A minibinder against a YHS domain-containing protein

The target is a YHS domain-containing protein from Sedimentitalea, and the binder is an 82-residue minibinder. Structures and outcomes alike are computed here, read from a model's own judgment of the interface rather than measured at a bench.

Target sequence: MMKMTPFPHLQLSWLATLCIGLIGAMSMAHADAPVFSADHGKAVDGYDVVTYFNSDTPLPGDPMHAVIWKGAVWQFVSRQNREQFEANPRAYAPQYGGYCAFGVSQGMVLETDPMLYRIEGGKLYLIHNKAVWSQWVEDMAGYIAEADTRWPTVLRDD
Starting design: DELEKAAEALEKYPEEGVLQIYQILMNDDSSPESRNLAYKLLDEVAKNEELQKIFEEKVPGFQIDKDGDTILRKRTPEELKQ

Predicted complex (target, then binder):
Amino acid sequence: MMKMTPFPHLQLSWLATLCIGLIGAMSMAHADAPVFSADHGKAVDGYDVVTYFNSDTPLPGDPMHAVIWKGAVWQFVSRQNREQFEANPRAYAPQYGGYCAFGVSQGMVLETDPMLYRIEGGKLYLIHNKAVWSQWVEDMAGYIAEADTRWPTVLRDD
Amino acid sequence: DELEKAAEALEKYPEEGVLQIYQILMNDDSSPESRNLAYKLLDEVAKNEELQKIFEEKVPGFQIDKDGDTILRKRTPEELKQ
Repeated sequence: MMKMTPFPHLQLSWLATLCIGLIGAMSMAHADAPVFSADHGKAVDGYDVVTYFNSDTPLPGDPMHAVIWKGAVWQFVSRQNREQFEANPRAYAPQYGGYCAFGVSQGMVLETDPMLYRIEGGKLYLIHNKAVWSQWVEDMAGYIAEADTRWPTVLRDD
Repeated sequence: DELEKAAEALEKYPEEGVLQIYQILMNDDSSPESRNLAYKLLDEVAKNEELQKIFEEKVPGFQIDKDGDTILRKRTPEELKQ
């Protein structure tokens, strides 16, 4: 296997691939959940996180206006929104990496629906689905407080 | 440790290394763990002016911004004409 016979014939390529690929494989054996939920590599399912704060409804971003930050692709409806995010990503990024805020409060790491959200204290919280939403709205402050105690430790697989 | 070994390989083979970083980050099928490692390596590229120059030469469609957290920004068509 160290002969790297299935790789391209460039010695430099297979050495770099071996090192990066090897570390990736070892990381998978010991992997915690990633800090940002990024289905198919896109944070918040490709929705423009700035539009949660500056529009009546969140909007899908355009791949032509994109950045990579913290291992995920972030898309925006406009250059202006992209620039606002670039200036201060943490002002717009969802809490708990874009995982379900209720889920984190219960020790679970769940994907979210971009249309199920709440802004509280200038912070964006996302929720898994409508069933979870019904419980979430009964005590958002309590669930946020609990989620804050579990984040980011909840990402660990043990 | 694993990051350190990958960073050493990147310094030894920078042209191939920066392309691998880009390919992992832009491939929809890359695992979250691989993306995270590639992003940490992009951080190393952003800290090293020689590596950053090589990255921008090999991946001209993107620009590295290092004024805080490392951000890889897709260039507009207008920026690419420059």

The starting design sits on the target in two parts. Its first three helices lie along a greasy stretch of the target: binder A9 packs on target C19, and binder L37 on target I23. Its two strands run beside target V67, I68 and W69, where binder L72 pairs with I68 backbone to backbone. Close by, binder D69 forms a salt bridge with target R90, and binder R73 forms one with target E86. Each design below mutates the working design, meaning the best so far by prediction.

1. Following Y to K at position 13 and L to T at position 37, the complex is predicted to show much improved binding, and this becomes the working design. Y13, in a binder loop, packed on target L12 and L15; K13 has no steady contact. On helix 3, L37 packed on target I23, while T37 packs on M26. The binder also settles in a different pose. These few contacts do not explain so large a gain, and the two mutations cannot yet be separated.

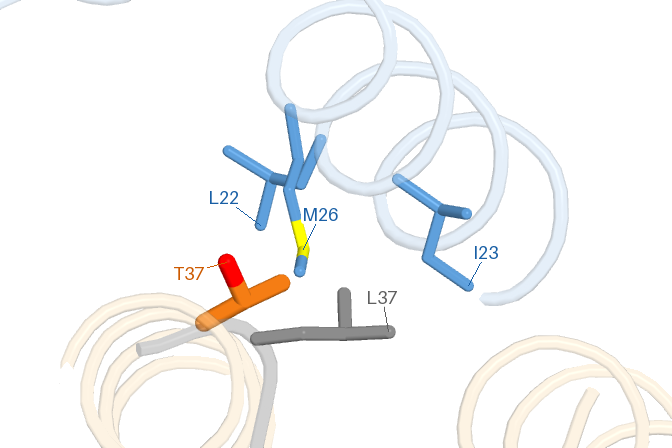
L to T at position 37, old side chain gray and new one orange, near target residues L22, I23 and M26 in blue. Throughout, dashed lines are the polar contacts of just the one model drawn; some don't hold up in repeat predictions, and the text doesn't count them.

2. The next mutation is T to L at position 37, and predicted binding improves, so the leucine is carried forward. T37 packed on target M26; L37 only grazes C19 and L22, though a nonpolar side chain plausibly suits this greasy surface better. The pose shifts too, and binder Y39 trades W69 and K70 for I68. The working design now differs from the start only by K13, so the overall gain so far belongs to that one mutation.

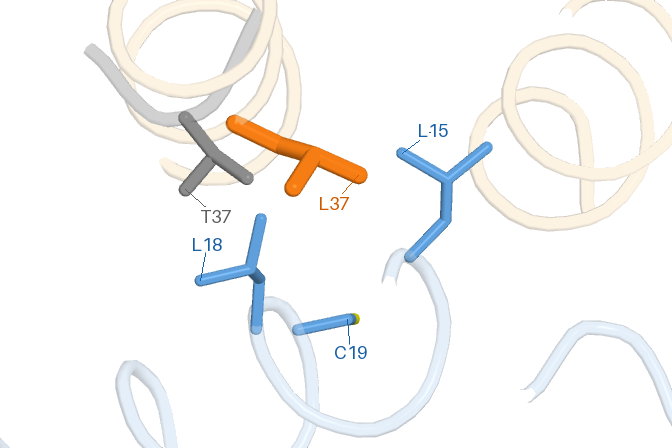
T to L at position 37, with target residues L15, L18 and C19.

3. The complex formed by the target and the binder bearing E to N at position 44 and R to F at position 73 is likely much looser than with the working design, which stays as it was. E44, on helix 3, made only slight contact with target W14 and L18. R73, on strand 2, lay near target R82. The model cannot settle on a placement for this variant, so its new contacts are unknown and the blame cannot be divided.

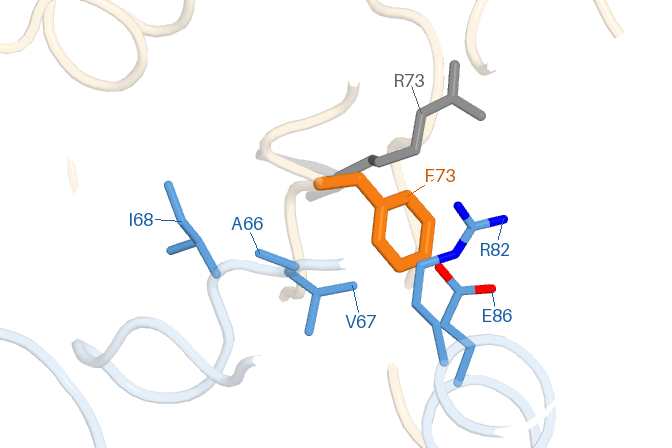
R to F at position 73, with target residues A66, V67, I68, R82 and E86.

4. The variant with I to T at position 24 and Q to K at position 63, set against the working design, is predicted to be a stronger binder, and it takes over as the working design. Position 24, on helix 2, has no steady target contact before or after. On strand 1, Q63 made a hydrogen bond to target E86; K63 packs on E86 and forms a salt bridge with it. Opposite charges offer a likely reason, though the pose shifts and the mutations came together.

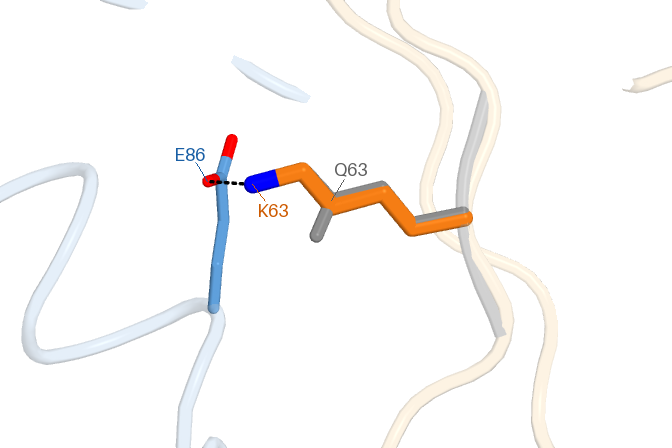
Q to K at position 63, with target residue E86.

5. Following K to F at position 66 and I to M at position 71, the complex is predicted to show severely impaired binding, and the working design is kept. K66, in the loop between the strands, packed on target N88. I71, on strand 2, packed on V67, W69 and E86. No dependable placement emerges for the variant, so the contacts cannot say which change does the harm.

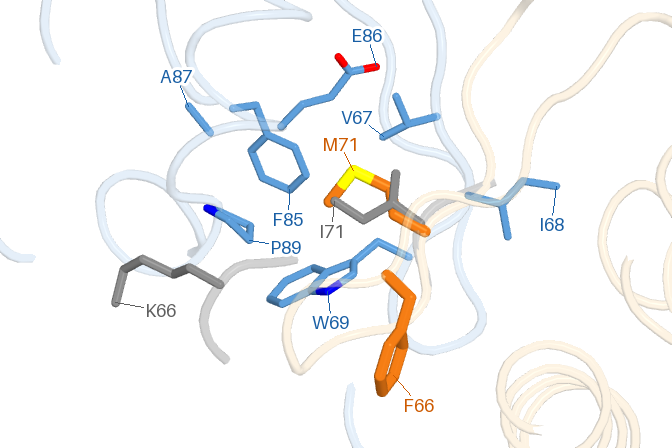
I to M at position 71 and K to F at position 66, with target residues V67, I68, W69, F85, E86, A87 and P89.

6. Here the mutation is D to M at position 65, alone, and predicted binding worsens greatly; the working design does not change. On strand 1, D65 made a hydrogen bond to target W69 and packed on P89. M65 packs on E86 instead. The likely cost is the lost hydrogen bond, which methionine's nonpolar side chain cannot replace. The pose shifts as well, and Y39 regains W69 without rescuing the design.

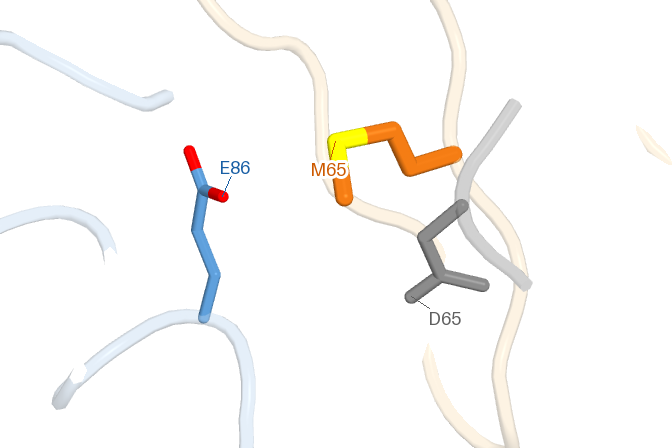
D to M at position 65, with target residue E86.

7. The complex formed by the target and the binder bearing K to T at position 13 and E to W at position 33 is likely much looser than with the working design, which is retained. K13 had come to pack on target W14, and T13 reaches nothing steadily. On helix 3, E33 packed on M26, and W33 finds no steady partner. Binder L25 also loses I68 as the pose shifts. Both sites lose contact, which fits the result but does not assign it.

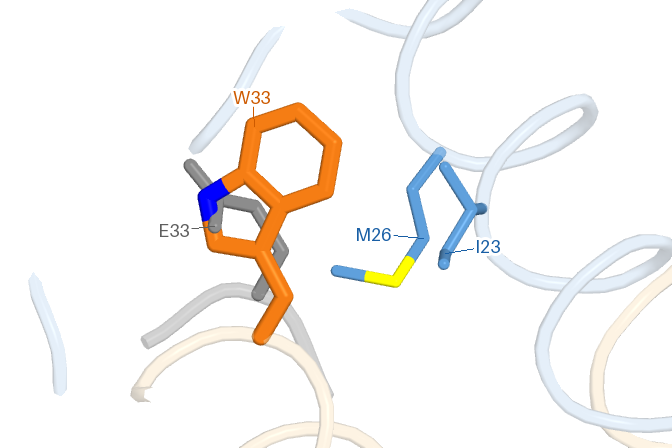
E to W at position 33, with target residues I23 and M26.

8. The variant with Q to R at position 20 and D to E at position 65, set against the working design, is predicted to be a far weaker binder, so nothing is carried forward. Q20, on helix 2, only brushed target L15 and C19. D65 held its hydrogen bond to W69 and its packing on P89. Glutamate keeps the charge but is longer, which may not fit there; with no settled placement and two mutations, that remains a guess.

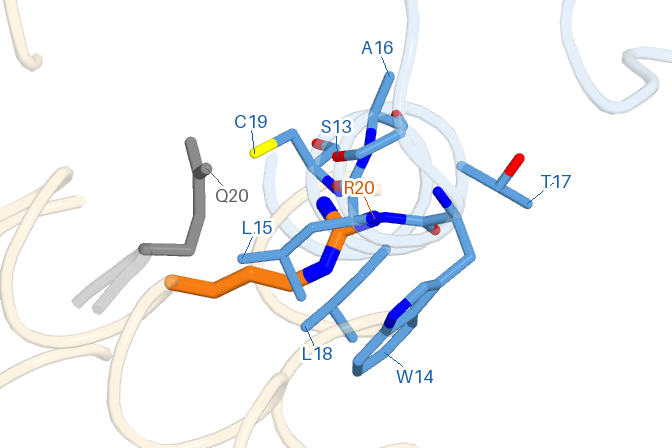
Q to R at position 20, with target residues S13, W14, L15, A16, T17, L18 and C19.

9. Following K to W at position 13, the complex is predicted to show impaired binding, and K13 stays in the working design. K13 packed on target W14; W13 packs on P8, H9 and L12. The new side chain therefore has more neighbors, yet as the pose shifts E2 loses A25, E33 loses M26 and L37 loses L22. A bulky aromatic here probably gains its contacts at the expense of others.

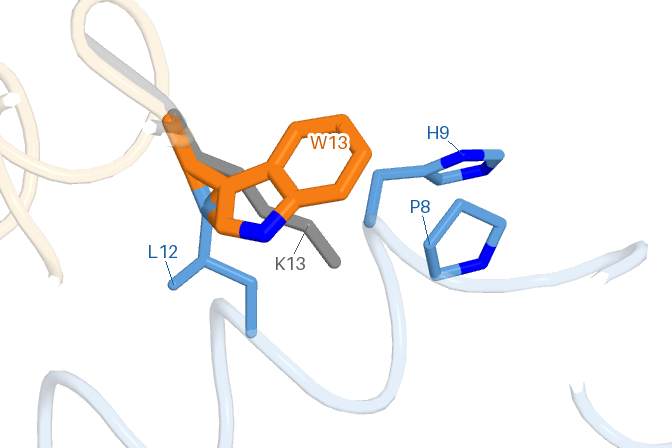
K to W at position 13, with target residues P8, H9 and L12.

10. Two mutations come next, L to R at position 3 and E to F at position 16, and predicted binding worsens; the working design stands. On helix 1, L3 had no steady contact, and R3 only skims target L22. On helix 2, E16 both hydrogen-bonded to and packed on W14, while F16 keeps just the packing. Losing that polar contact may contribute, but the pose shifts too and the pair is not separated.

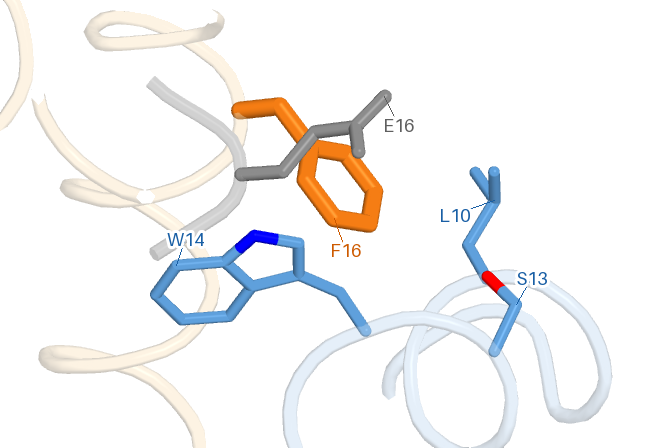
E to F at position 16, with target residues L10, S13 and W14.

11. The complex formed by the target and the binder bearing D to N at position 29 and E to Q at position 79 is likely tighter than with the working design, and it becomes the new one. Position 29, in a loop, has no steady contact either way. On the last helix, E79 packed on target M64; Q79 keeps that and adds a hydrogen bond to M64's backbone. This extra bond is a plausible source of the gain. After a shift in pose, R73 also forms a salt bridge with E86.

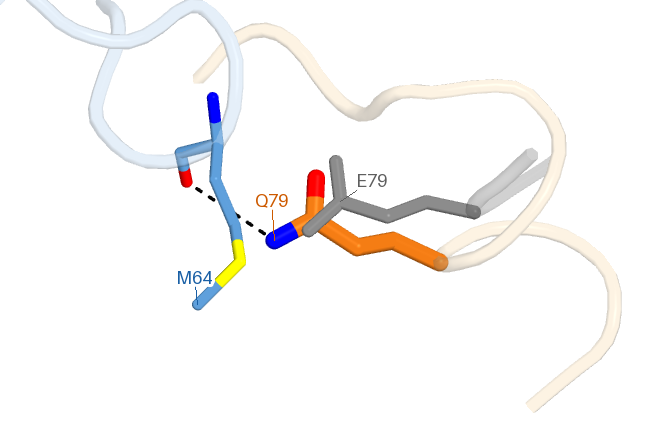
E to Q at position 79, with target residue M64.

12. The variant with E to K at position 16, set against the working design, is predicted to be an equivalent binder, and the working design is left alone. In the present pose E16 has no steady target contact, and neither does K16. Reversing a charge that touches nothing would be expected to matter little.

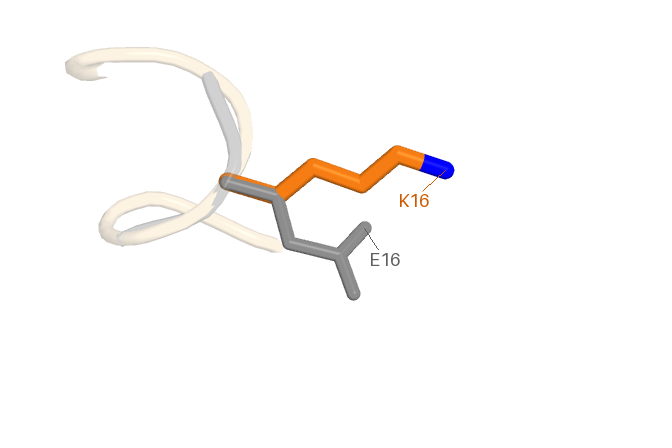
E to K at position 16, where no target residue is close enough to be drawn.

13. Following E to K at position 2 and K to R at position 13, the complex is predicted to show essentially unchanged binding, and the working design remains. On helix 1, E2 packed on target L22, a contact K2 does not keep. Position 13 now has no steady contact with either side chain. Arginine keeps lysine's positive charge, so a small effect there is unsurprising.

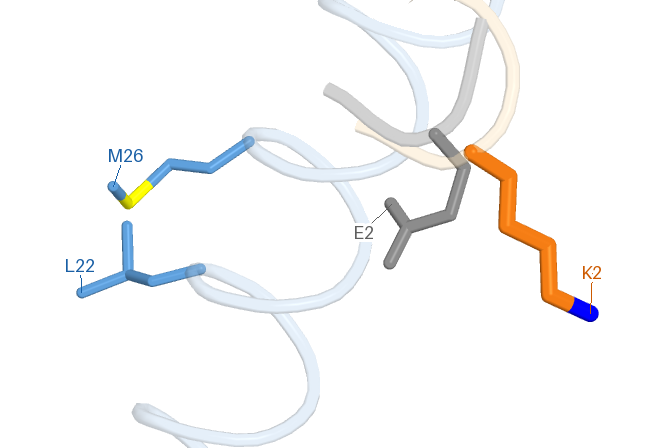
E to K at position 2, with target residues L22 and M26.

14. Now R to K at position 73 and Q to R at position 79 are made together, and predicted binding worsens greatly; neither is adopted. R73 packed on target R82 and formed a salt bridge with E86; K73 still packs on R82 but loses the salt bridge. Q79 held M64 by packing and a hydrogen bond to its backbone, and R79 has no steady contact. Two anchors go at once, a likely reason for the size of the loss.

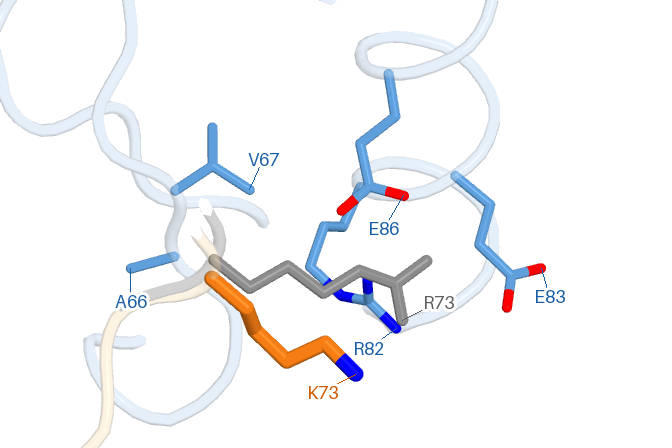
R to K at position 73, with target residues A66, V67, R82, E83 and E86.

15. The complex formed by the target and the binder bearing L to F at position 37 and I to F at position 71 is likely looser than with the working design, which is kept. L37 packed on target C19 and L22; F37 packs on L18 and L22. F71 keeps V67, W69 and E86 and adds F85 and P89. Meanwhile D65 loses both W69 and P89, and K66 loses N88. The larger ring at 71 may crowd these neighbors.

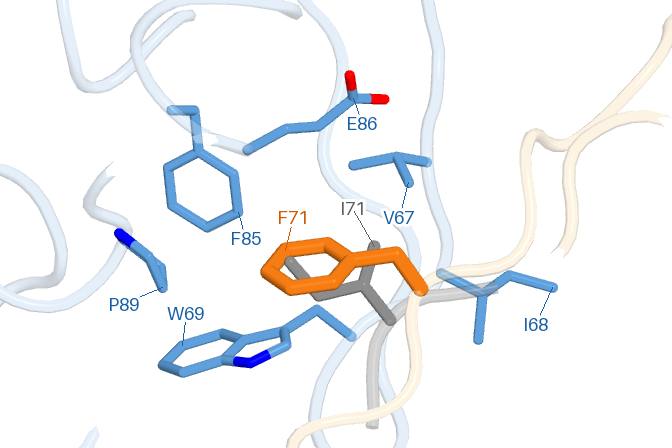
I to F at position 71, with target residues V67, I68, W69, F85, E86 and P89.

16. The variant with Q to F at position 79, set against the working design, is predicted to be a weaker binder, so Q79 is retained. F79 still packs on target M64, but the hydrogen bond to M64's backbone is gone, since phenylalanine's side chain cannot make one. That loss is the likeliest reason, although the pose shifts slightly out of register with the old one as well.

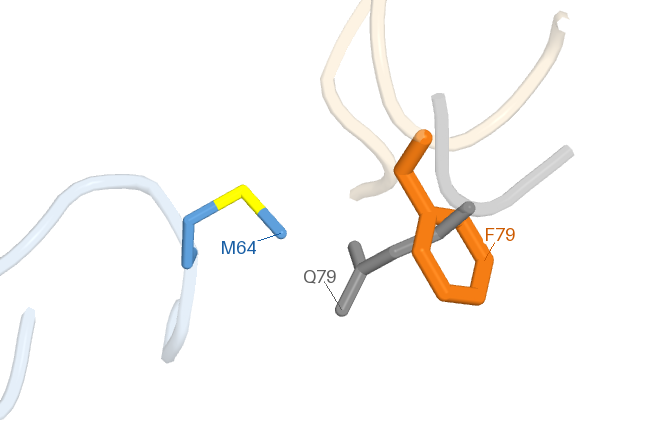
Q to F at position 79, with target residue M64.

17. Following Y to E at position 39 and K to L at position 66, the complex is predicted to show severely impaired binding, and the working design is unchanged. On helix 3, Y39 packed on target I68 and G71; E39 keeps only G71. L66 loses K66's packing on N88, and L25 loses I68. A charged side chain is a poor partner for nonpolar I68, which may explain part of the loss.

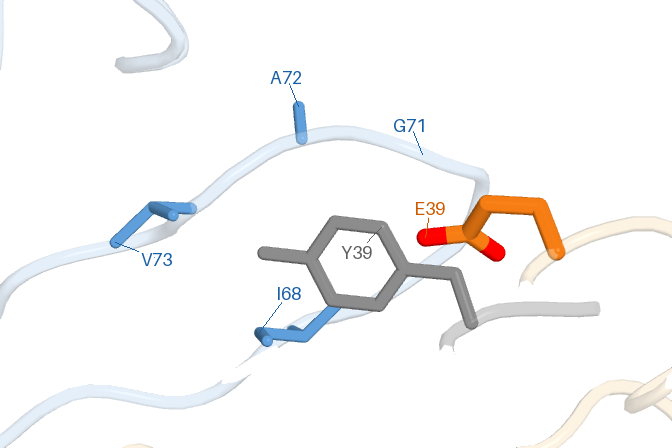
Y to E at position 39, with target residues I68, G71, A72 and V73.

18. The pair I to M at position 21 and D to W at position 65 comes next, and predicted binding worsens greatly; the working design holds its place. I21, on helix 2, barely met target L15, whereas D65 had its hydrogen bond to W69 and packing on P89. The variant's placement is too uncertain to read new contacts. Tryptophan's bulk at 65 is a reasonable suspect, not an established one.

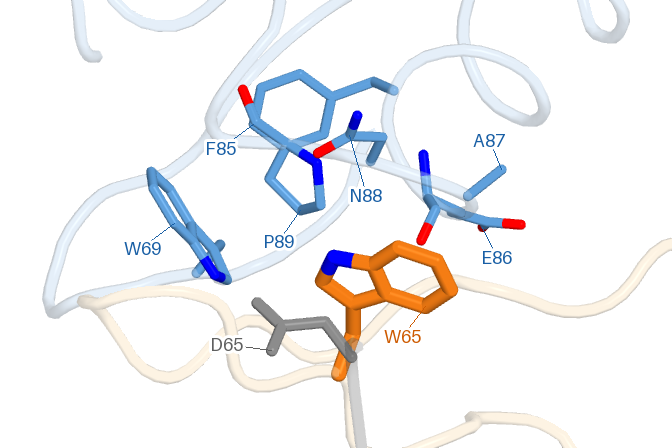
D to W at position 65, with target residues W69, F85, E86, A87, N88 and P89.

19. The complex formed by the target and the binder bearing K to F at position 13 and D to M at position 65 is likely much looser than with the working design, which is not replaced. F13 gains packing on target L15, but M65 has no steady contact, so W69 and P89 are both lost. As the pose shifts, K66 also loses N88. The missing polar contact at 65 probably weighs more than the new greasy one at 13.

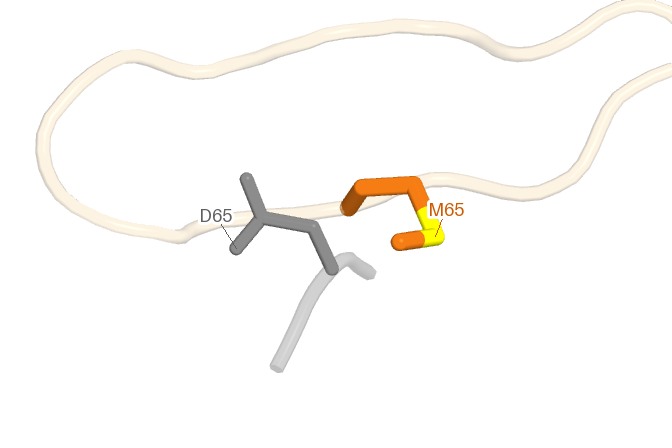
D to M at position 65, where no target residue is close enough to be drawn.

The best design overall, by prediction, is the one reached with N29 and Q79. It carries K13, T24, N29, K63 and Q79, and its predicted binding is far better than the start's.

Final design: DELEKAAEALEKKPEEGVLQIYQTLMNDNSSPESRNLAYKLLDEVAKNEELQKIFEEKVPGFKIDKDGDTILRKRTPEQLKQ

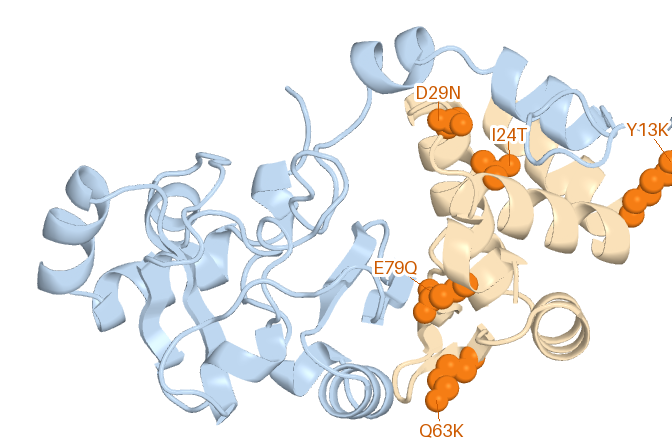
The whole final complex, target pale blue and binder pale orange, with the side chains that differ from the start as orange spheres.

What does this target want from a binder? The predictions favor a polar, well-fitted strand side. Position 65 is the clearest case: aspartate reaches target W69 and P89, methionine alone is costly, and glutamate and tryptophan fare badly in pairs. Position 63 appears to suit a lysine facing E86, and position 73 an arginine facing the same residue, though neither was tested alone. Position 79 favors glutamine, which can hydrogen-bond to M64's backbone; phenylalanine does not, and arginine fails alongside another change.

Nonpolar contacts matter too, where they fit. Leucine at 37 is favored over threonine on the greasy helical surface, and isoleucine at 71 sits well against V67 and W69. Phenylalanine at both positions together is worse. Tyrosine at 39 and lysine at 66 look worth keeping, with the doubt that each was changed only in company.

At position 13, lysine is favored over tyrosine and tryptophan, and arginine seems tolerated, though contacts do not fully explain why. Position 16 accepts lysine without a predicted change. The main things to avoid are losing the aspartate at 65, adding bulk beside it, and judging a mutation by its new contacts without counting those lost elsewhere.